The target is a Zn-dependent hydrolase. Target sequence: MIIERLVVGPIEANCYLVADESAKEGMVIDPGADAGVILKRVEKLGLKVKYIVLTHGHFDHVSASGAVKTATGAKLMIHQADAASLNDGFLARMAGLAHQNVPPPDVLLKGWEDIAVGGLRFTVLHLPGHTPGGIALYGQDVVFTGDSLFEMGIGRTDLPGGDYGTLIDSLNCRLLALDDCIKVYPGHGPDTTIGAERRGNPYLVNPPRRECR
The binder is a 92-residue minibinder. Starting design: SNERYKKVIERRLERARILLQYLIDEKLKEELEKLIKKYEKVAKKKDITKEDFEEVIRGFSAFNIKMFKEGGYRVNPKEYIESVKKNFYKLA

This is the structural model for those sequences.
């Protein structure tokens, strides 16, 4: 399995190239900016990009989606709860950055779908709280968490559509249910593991016991 | 434990002190100054509980939501984001 992290844009979002190494079929997770850099690396690796998967609708994770889709023919995917806000431009204006339009998604995710690239399989986990439509992609002993879980931190919950209690419930019910050895690829900053965050993340220590649905 | 809660609260206080420099609305400035003073006392407690920790997080988050909706800051949001860049996306 190929996993390549590209740090893109002025807010240093993580874009991931994920592919079956033998099939050369892959996906791009969160093409937030720097479409030329992303596409040059796709070409260098010889990847057939099947999907663009957006972990959530914030501008720093989506703004190169149009250029990458046009160049690769990939199908664009986002959770239904974030689809309506993709082009409102509020966060880009707040950051003093130009708004880039994202093309209409080809697939609206709900949670629990399977995404396949070559022989690789990932389950969509709905993780609301940073945004209403935040997701993770779990499979192949890894999880791509977007802006829900970071190394020793969590996503902010104080932007429109955010909610702290909702994010904490999402993390406890969906990410902390995973094995300690599962590697976490976040939307910003360094990778970590579920076990490290269970033991050390100040937002996740002493978790409440809850029945999860 | 206490040390991890304290470390996060101190980082939130630092971010709040930076934000205070960019506010133009005098009422929002006064509200944030009160929150900073209140939560500085929490950071100095010998035994910081989970309830103390979550109160600080929710209090600063509620203030930020109010400020963003009301647009009470003086400067270009890009300049503010550059000042907190590595932590813009996380809750501290």
């Amino acid at each position: 399995m190929i996993i390549e992290r590209l740090v893109v844009g002025p807010i240093e979002a993580n874009c991931y190239l994920v592919a079956d190494e033998s099939a050369k079929e892959g996906m791009v997770i969160d093409p937030g900016a720097d479409a030329g850099v992303i596409l040059k690396r796709v070409e260098k690796l010889g990847l057939k990009v099947k999907y663009i998967v957006l972990t959530h609708g914030h501008f720093d994770h989506v703004s190169a989606s149009g250029a990458v889709k046009t160049a690769t023919g990939a199908k664009l995917m986002i959770h239904q709860a974030d689809a309506a806000s993709l082009n409102d431009g509020f966060l880009a204006r707040m950051a003093g950055l130009a708004h880039q339009n994202v093309p209409p998604p080809d697939v609206l995710l709900k949670g629990w779908e399977d995404i396949a690239v070559g022989g690789l399989r990932f389950t969509v986990l709905h993780l609301p709280g940073h945004t209403p439509g935040g997701i993770a992609l779990y499979g192949q002993d890894v999880v791509f968490t977007g802006d829900s879980l970071f190394e020793m931190g969590i996503g902010r919950t104080d932007l429109p559509g955010g909610d702290y209690g909702t994010l904490i419930d999402s993390l406890n019910c969906r990410l902390l249910a995973l094995d300690d050895c599962i590697k976490v690829y976040p939307g910003h900053g360094p990778d970590t593991t579920i076990g490290a965050e269970r033991r050390g993340n100040p937002y996740l220590v002493n978790p409440p016991r809850r029945e999860c649905r | 434990s206490n040390e991890r809660y304290k470390k996060v609260i101190e980082r939130r206080l630092e971010r709040a002190r930076i934000l205070l420099q960019y506010l133009i609305d005098e009422k929002l400035k006064e509200e944030l100054e009160k929150l900073i003073k209140k939560y500085e006392k929490v950071a100095k407690k010998k035994d910081i509980t989970k309830e103390d920790f979550e109160e600080v997080i929710r209090g600063f988050s509620a203030f930020n939501i109010k400020m963003f909706k009301e647009g009470g800051y003086r400067v270009n949001p890009k300049e503010y984001i550059e000042s907190v860049k590595k932590n813009f996306y996380k809750l501290a």

The site on the target combines greasy and polar surfaces. One helix offers Phe90, Met94 and Ala95. A long loop runs from Phe150 to Pro160 and includes Arg156, Thr157 and Asp158. Nearby lie Tyr164, Gly200 and a loop with Pro202, Tyr203 and Val205. The binder meets this surface mainly through its helix 3, with help from helices 1 and 4 and its C-terminal loop. In each variant below, replacements are made on the template, the best design so far. Every effect on binding described here comes from a structure prediction model, as do the structures themselves; none was measured in a laboratory.

## Variant 1: N64W

Up, down, or flat: predicted binding after N64W?

Result: Down. The template keeps Asn64. This helix 3 residue hydrogen-bonds to the target's Asp158 and rests against it. The model cannot place Trp64 reliably, so no contact can be credited to it. A likely reason for the loss is that tryptophan is much larger than asparagine and gives up its amide.

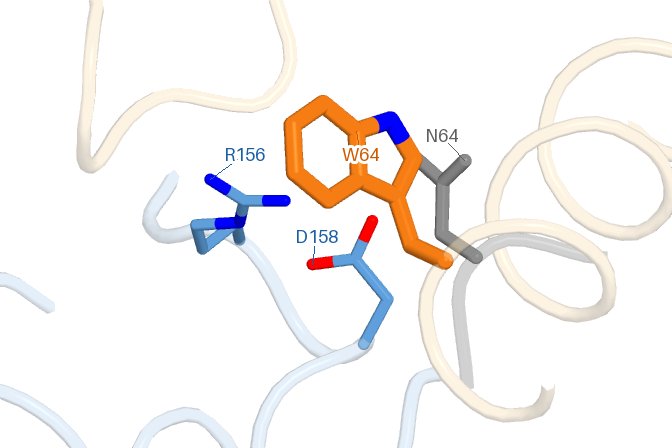
Close-up of N64W, with the old side chain in gray, the new one in orange and the target's Arg156 and Asp158 in blue. Only one of the repeated predictions is pictured each time, with dashes for its possible hydrogen bonds; a bond that most other predictions lack is treated as absent in the text.

## Variant 2: S61K

Is the S61K variant predicted to improve on the template for binding the target?

Result: No, it's a step backward, and Ser61 stays. Ser61 is on helix 3, one turn before Asn64, and only grazes the target's Thr157 and Asp158. A lysine near an aspartate might look promising, yet the model finds no dependable position for Lys61. Opposite charge alone evidently does not secure a predicted gain here; the contacts do not show why.

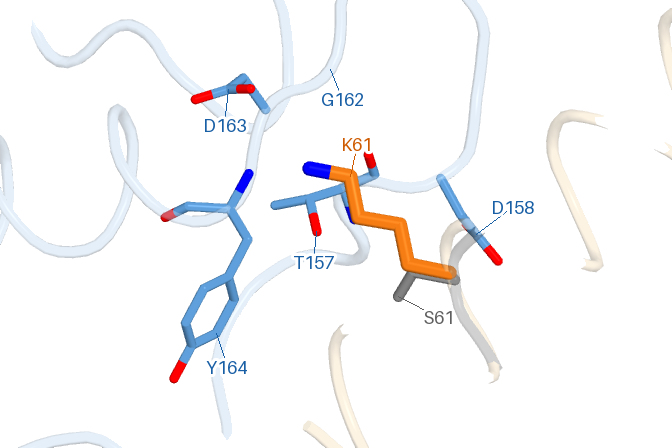
Close-up of S61K, laid onto the earlier design's pose, with the target's Thr157, Asp158, Gly162, Asp163 and Tyr164.

## Variant 3: K78M

Does K78M confer improved recognition of the target, as modelled?

Result: No; predicted recognition is unaffected, and the template is unchanged. Lys78, on helix 4, has only slight contact with the target's Met94 and Ala95. Met78 settles against Ala95. The modest greasy contact gained may simply be too small to matter.

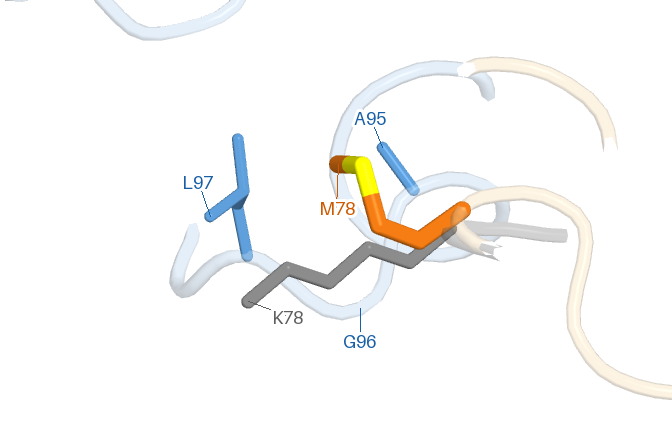
Close-up of K78M, with the target's Ala95, Gly96 and Leu97.

## Variant 4: I24L and M67L

Is the variant carrying I24L and M67L a poorer predicted binder of the target than the template?

Result: No, an equivalent binder; neither replacement is carried forward. Ile24 sits in a loop and Met67 on helix 3, and neither position has steady target contact before or after. Elsewhere, the binder's Tyr89 leaves the target's Phe150 for Ile11 and His58 and hydrogen-bonds to Asp60, while the binder's Lys50 loses a hydrogen bond to the backbone of Asn206. Swapping similar greasy residues away from the interface plausibly changes little.

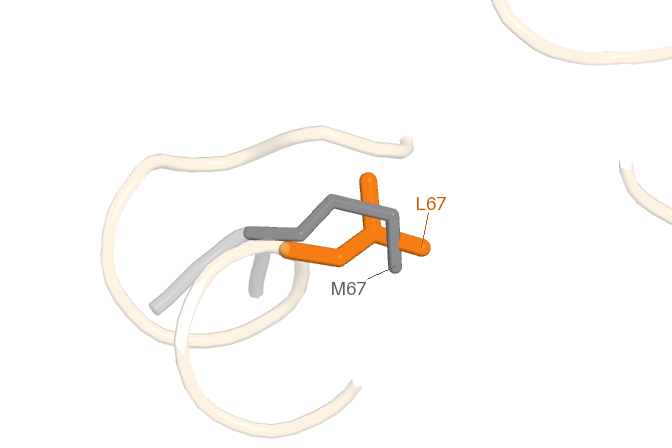
Close-up of M67L, where no target residue is close enough to be drawn.

## Variant 5: F53M

Could I trouble you to assess whether F53M turns this binder into a better or a worse predicted binder?

Result: A better binder, so Met53 joins the template. On helix 3, Phe53 lies against the target's Pro202 and Tyr203, and Met53 keeps both contacts. In addition, the binder's Val8, on helix 1, now reaches Tyr203. Perhaps the slimmer, more flexible methionine leaves room for that extra contact.

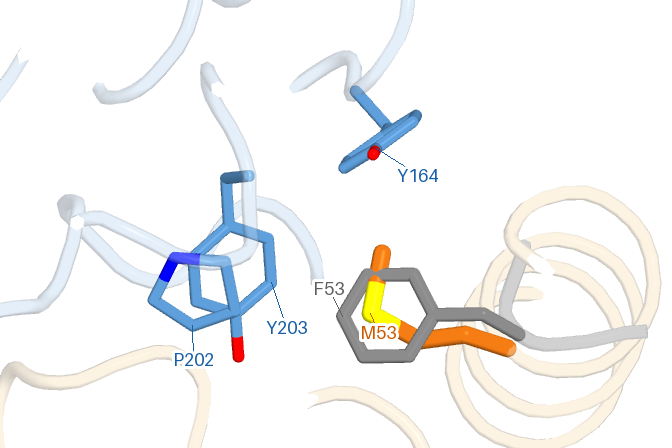
Close-up of F53M, with the target's Tyr164, Pro202 and Tyr203.

## Variant 6: N64D

Up, down, or flat: predicted binding after N64D?

Result: Down, by a wide margin, and Asn64 remains. The replacement is nearly the same size, but it trades a neutral amide for a negative charge. Asn64 hydrogen-bonds to the target's Asp158; for Asp64 the model offers no trustworthy placement. Repulsion between two acids is the probable cause. Together with N64W, this suggests that position 64 needs a side chain both compact and neutral.

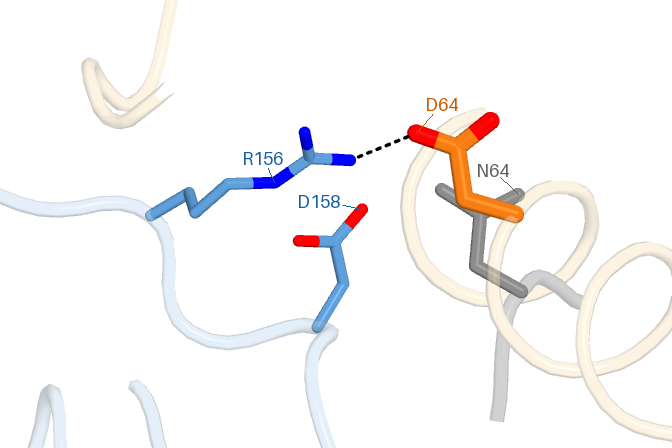
Close-up of N64D, with the target's Arg156 and Asp158.

## Variant 7: I81Y

Is the I81Y variant predicted to improve on the template for binding the target?

Result: No, it's on par, and the template keeps Ile81. This helix 4 residue rests on the target's Ala95. Tyr81 gives that up and merely skims Pro10. Meanwhile the binder's Arg4 gains contact with Gly200 and a hydrogen bond to its backbone. The loss and the gain may roughly cancel.

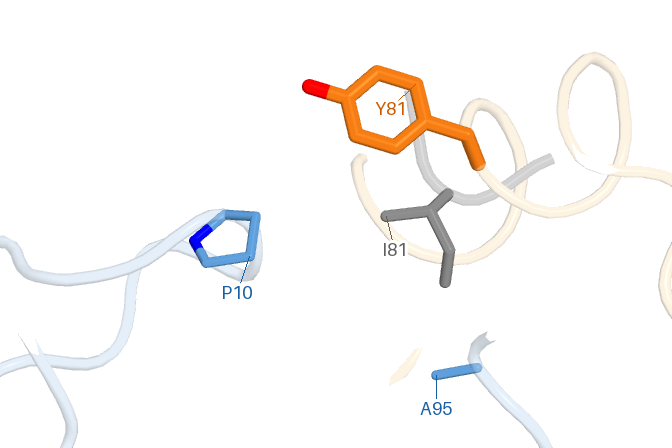
Close-up of I81Y, with the target's Pro10 and Ala95.

## Variant 8: F68L

Does F68L confer improved recognition of the target, as modelled?

Result: No, predicted recognition worsens greatly, so Phe68 stays. From helix 3, Phe68 fills a greasy patch made by the target's Phe90, Met94 and Leu159. Leu68 is also greasy, but it is smaller and lacks the ring, and the model cannot settle its position. The patch probably needs the larger aromatic side chain.

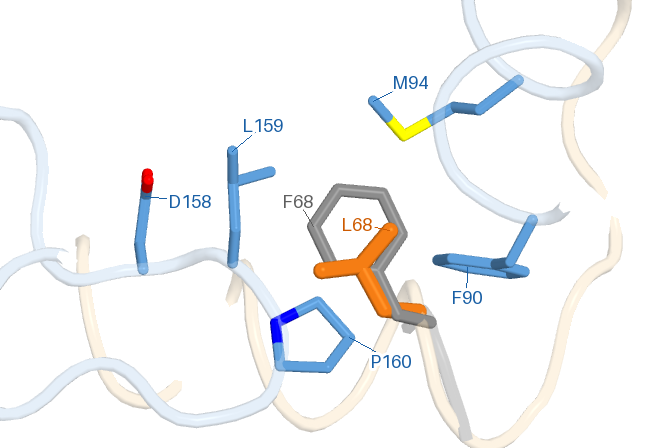
Close-up of F68L, laid onto the earlier design's pose, with the target's Phe90, Met94, Asp158, Leu159 and Pro160.

## Variant 9: K90R

Is the K90R variant a poorer predicted binder of the target than the template?

Result: No, an equivalent binder, and Lys90 is retained. Lys90, in the C-terminal loop, lies along the target's Phe150. Arg90 does the same and adds a side-chain hydrogen bond to the backbone of Glu151. Around it, the binder's Arg4 touches Gly200, Lys86 pairs backbone to backbone with Ile11, and Tyr89 exchanges Phe150 for Ile11. Both residues are long and positively charged, which may be why the swap is neutral; the added contacts bring no predicted gain.

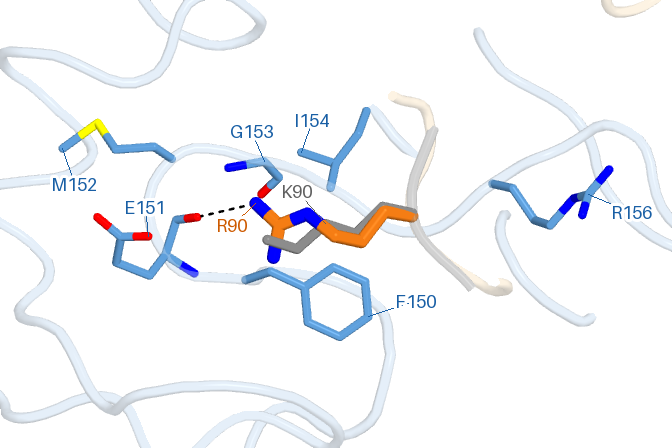
Close-up of K90R, with the target's Phe150, Glu151, Met152, Gly153, Ile154 and Arg156.

## Variant 10: S61D

Could I trouble you to assess whether S61D turns this binder into a better or a worse predicted binder?

Result: A better binder, by a large margin, and Asp61 enters the template. Ser61 had little contact with the target. Asp61 hydrogen-bonds to Thr157 and sits against both Thr157 and Asp158, although its charge is then close to a like charge on Asp158. The binder's Arg4 also gains a hydrogen bond to the backbone of Arg199. The new bond to Thr157 plausibly outweighs the repulsion.

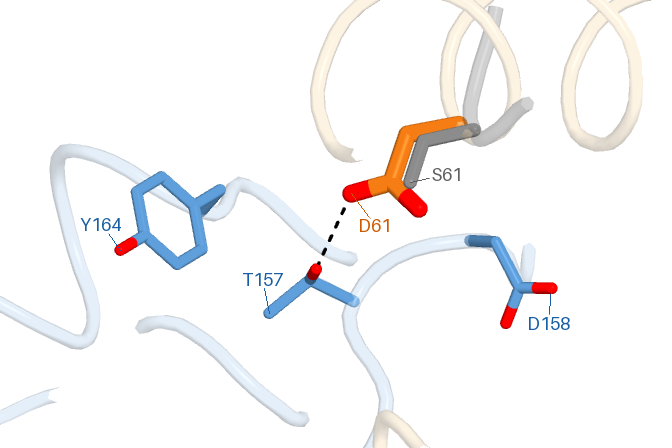
Close-up of S61D, with the target's Thr157, Asp158 and Tyr164.

## Variant 11: D61E and F88Y

Up, down, or flat: predicted binding after D61E and F88Y together?

Result: Down; the template keeps Asp61 and Phe88. Glu61 holds the hydrogen bond to the target's Thr157 and reaches further, to Asp163 and Tyr164, with a hydrogen bond to the backbone of Tyr164. That reach also brings its charge near Asp163. In the C-terminal loop, Phe88 touches the target's Ile11 and Met94; Tyr88 keeps Ile11 but loses Met94. Repulsion from Asp163 or the lost greasy contact could be to blame, and this pairing cannot separate them.

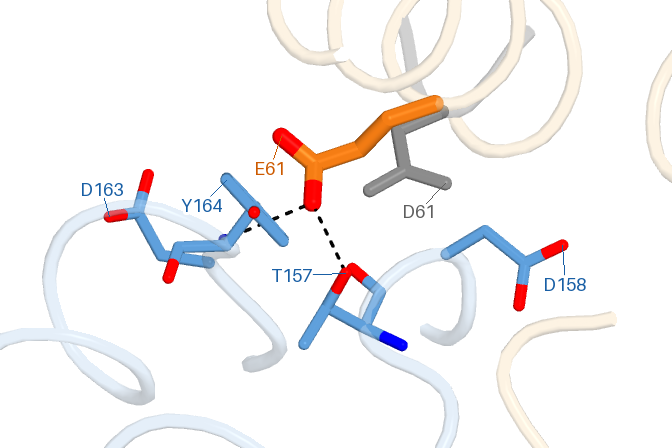
Close-up of D61E, with the target's Thr157, Asp158, Asp163 and Tyr164.

## Variant 12: E54D

Is the E54D variant predicted to improve on the template for binding the target?

Result: No, it's on par, and Glu54 stays. Glu54, on helix 3, hydrogen-bonds to the target's Tyr164 and rests against it, and Asp54 does both as well. The acid group is preserved, which fits the flat outcome. Elsewhere, the binder's Lys69 gains contact with Pro160, while Lys50 loses a hydrogen bond to the backbone of Val205.

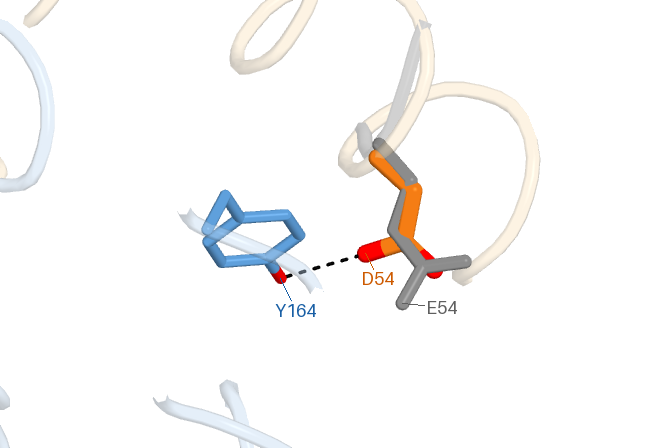
Close-up of E54D, with the target's Tyr164.

## Variant 13: K50Y and A92F

Does the pair K50Y and A92F confer improved recognition of the target, as modelled?

Result: Yes, predicted recognition improves, and both replacements are carried forward. On helix 3, the side chain of Lys50 hydrogen-bonds to the backbone of the target's Val205 and Asn206. Tyr50 instead bonds to Tyr164 and to the backbone of Tyr203, and lies against Tyr203 and Val205. Ala92, at the binder's C-terminus, only brushes Tyr203, and Phe92 makes no steady contact.

The binder also shifts on the target. Its Lys69, Val75 and Pro77 gain contacts with Pro160, Met94 and Ala95, while hydrogen bonds from Arg4 and Glu54 and the contact between Phe88 and Ile11 are lost. The aromatic ring and hydroxyl of Tyr50 offer a plausible explanation, but the two replacements were not tested apart.

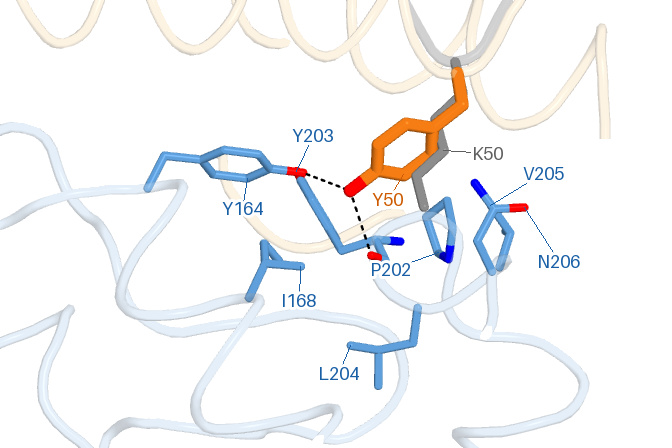
Close-up of K50Y, with the target's Tyr164, Ile168, Pro202, Tyr203, Leu204, Val205 and Asn206.

## Variant 14: R4A

Is the R4A variant a poorer predicted binder of the target than the template?

Result: Yes, a poorer binder, so Arg4 stays. From helix 1, Arg4 touches the target's Gly200 and its side chain hydrogen-bonds to that residue's backbone. Ala4 is too short to do the same and has only a faint contact with Pro202. The binder shifts again: Phe92 gains Arg156, but Arg58, Pro77 and Tyr80 lose contacts with Tyr164, Ala95 and Met94. Losing a long polar side chain is the likely root of the decline.

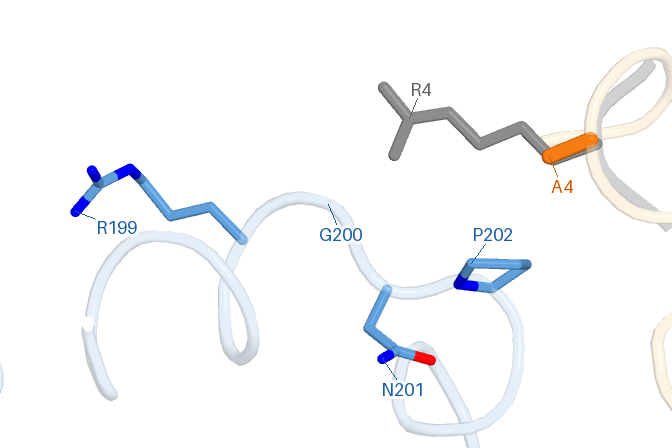
Close-up of R4A, with the target's Arg199, Gly200, Asn201 and Pro202.

## Variant 15: L91F

Could I trouble you to assess whether L91F turns this binder into a better or a worse predicted binder?

Result: Neither; it stays comparable, and Leu91 is kept. Leu91, in the C-terminal loop, pairs backbone to backbone with the target's Met152. Phe91 keeps that pairing and adds contact with Pro202. However, the binder's Lys90 loses its hydrogen bond to the backbone of Glu151, and Arg58 and Tyr89 each lose a contact. These losses may offset the gain.

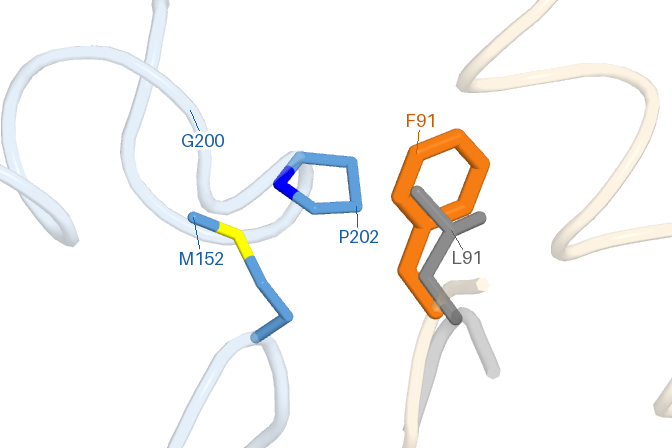
Close-up of L91F, with the target's Met152, Gly200 and Pro202.

## The best design and what the target wants

The best design is the template after variant 13. It carries K50Y, F53M, S61D and A92F, and is predicted to bind far better than the starting design. Final sequence: SNERYKKVIERRLERARILLQYLIDEKLKEELEKLIKKYEKVAKKKDITYEDMEEVIRGFDAFNIKMFKEGGYRVNPKEYIESVKKNFYKLF

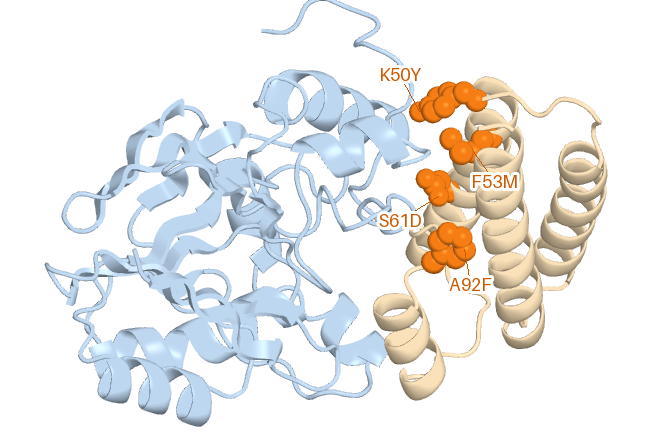
The whole final complex, with the target in pale blue, the binder in pale orange and the side chains that differ from the start as orange spheres.

The predictions favor a binder whose helix 3 carries most of the interface. Position 68 needs a large aromatic side chain for the greasy patch around the target's Phe90, Met94 and Leu159; leucine falls well short. Position 64 wants a compact, neutral, polar residue beside Asp158, so both an added acid and a bulky ring are best avoided. Position 61 favors aspartate, which can bond to Thr157. Lysine does worse there, and glutamate is doubtful, having been tried only alongside F88Y.

Near the target's Pro202 and Tyr203, methionine is preferred to phenylalanine at position 53. Tyrosine at position 50 looks favorable, though its effect is not separated from that of A92F. On helix 1, position 4 calls for a long polar side chain such as arginine to reach the backbone at Gly200, and alanine is too short. An acid at position 54 suits Tyr164, whether glutamate or aspartate.

Other positions are more forgiving: 78, 81, 90 and 91 each accept the one replacement tried without a clear predicted change. The broader lesson is to judge charge by its exact setting. An acid near Asp158 is predicted to help at position 61 and to hurt badly at position 64, and an extra contact does not guarantee a better binder.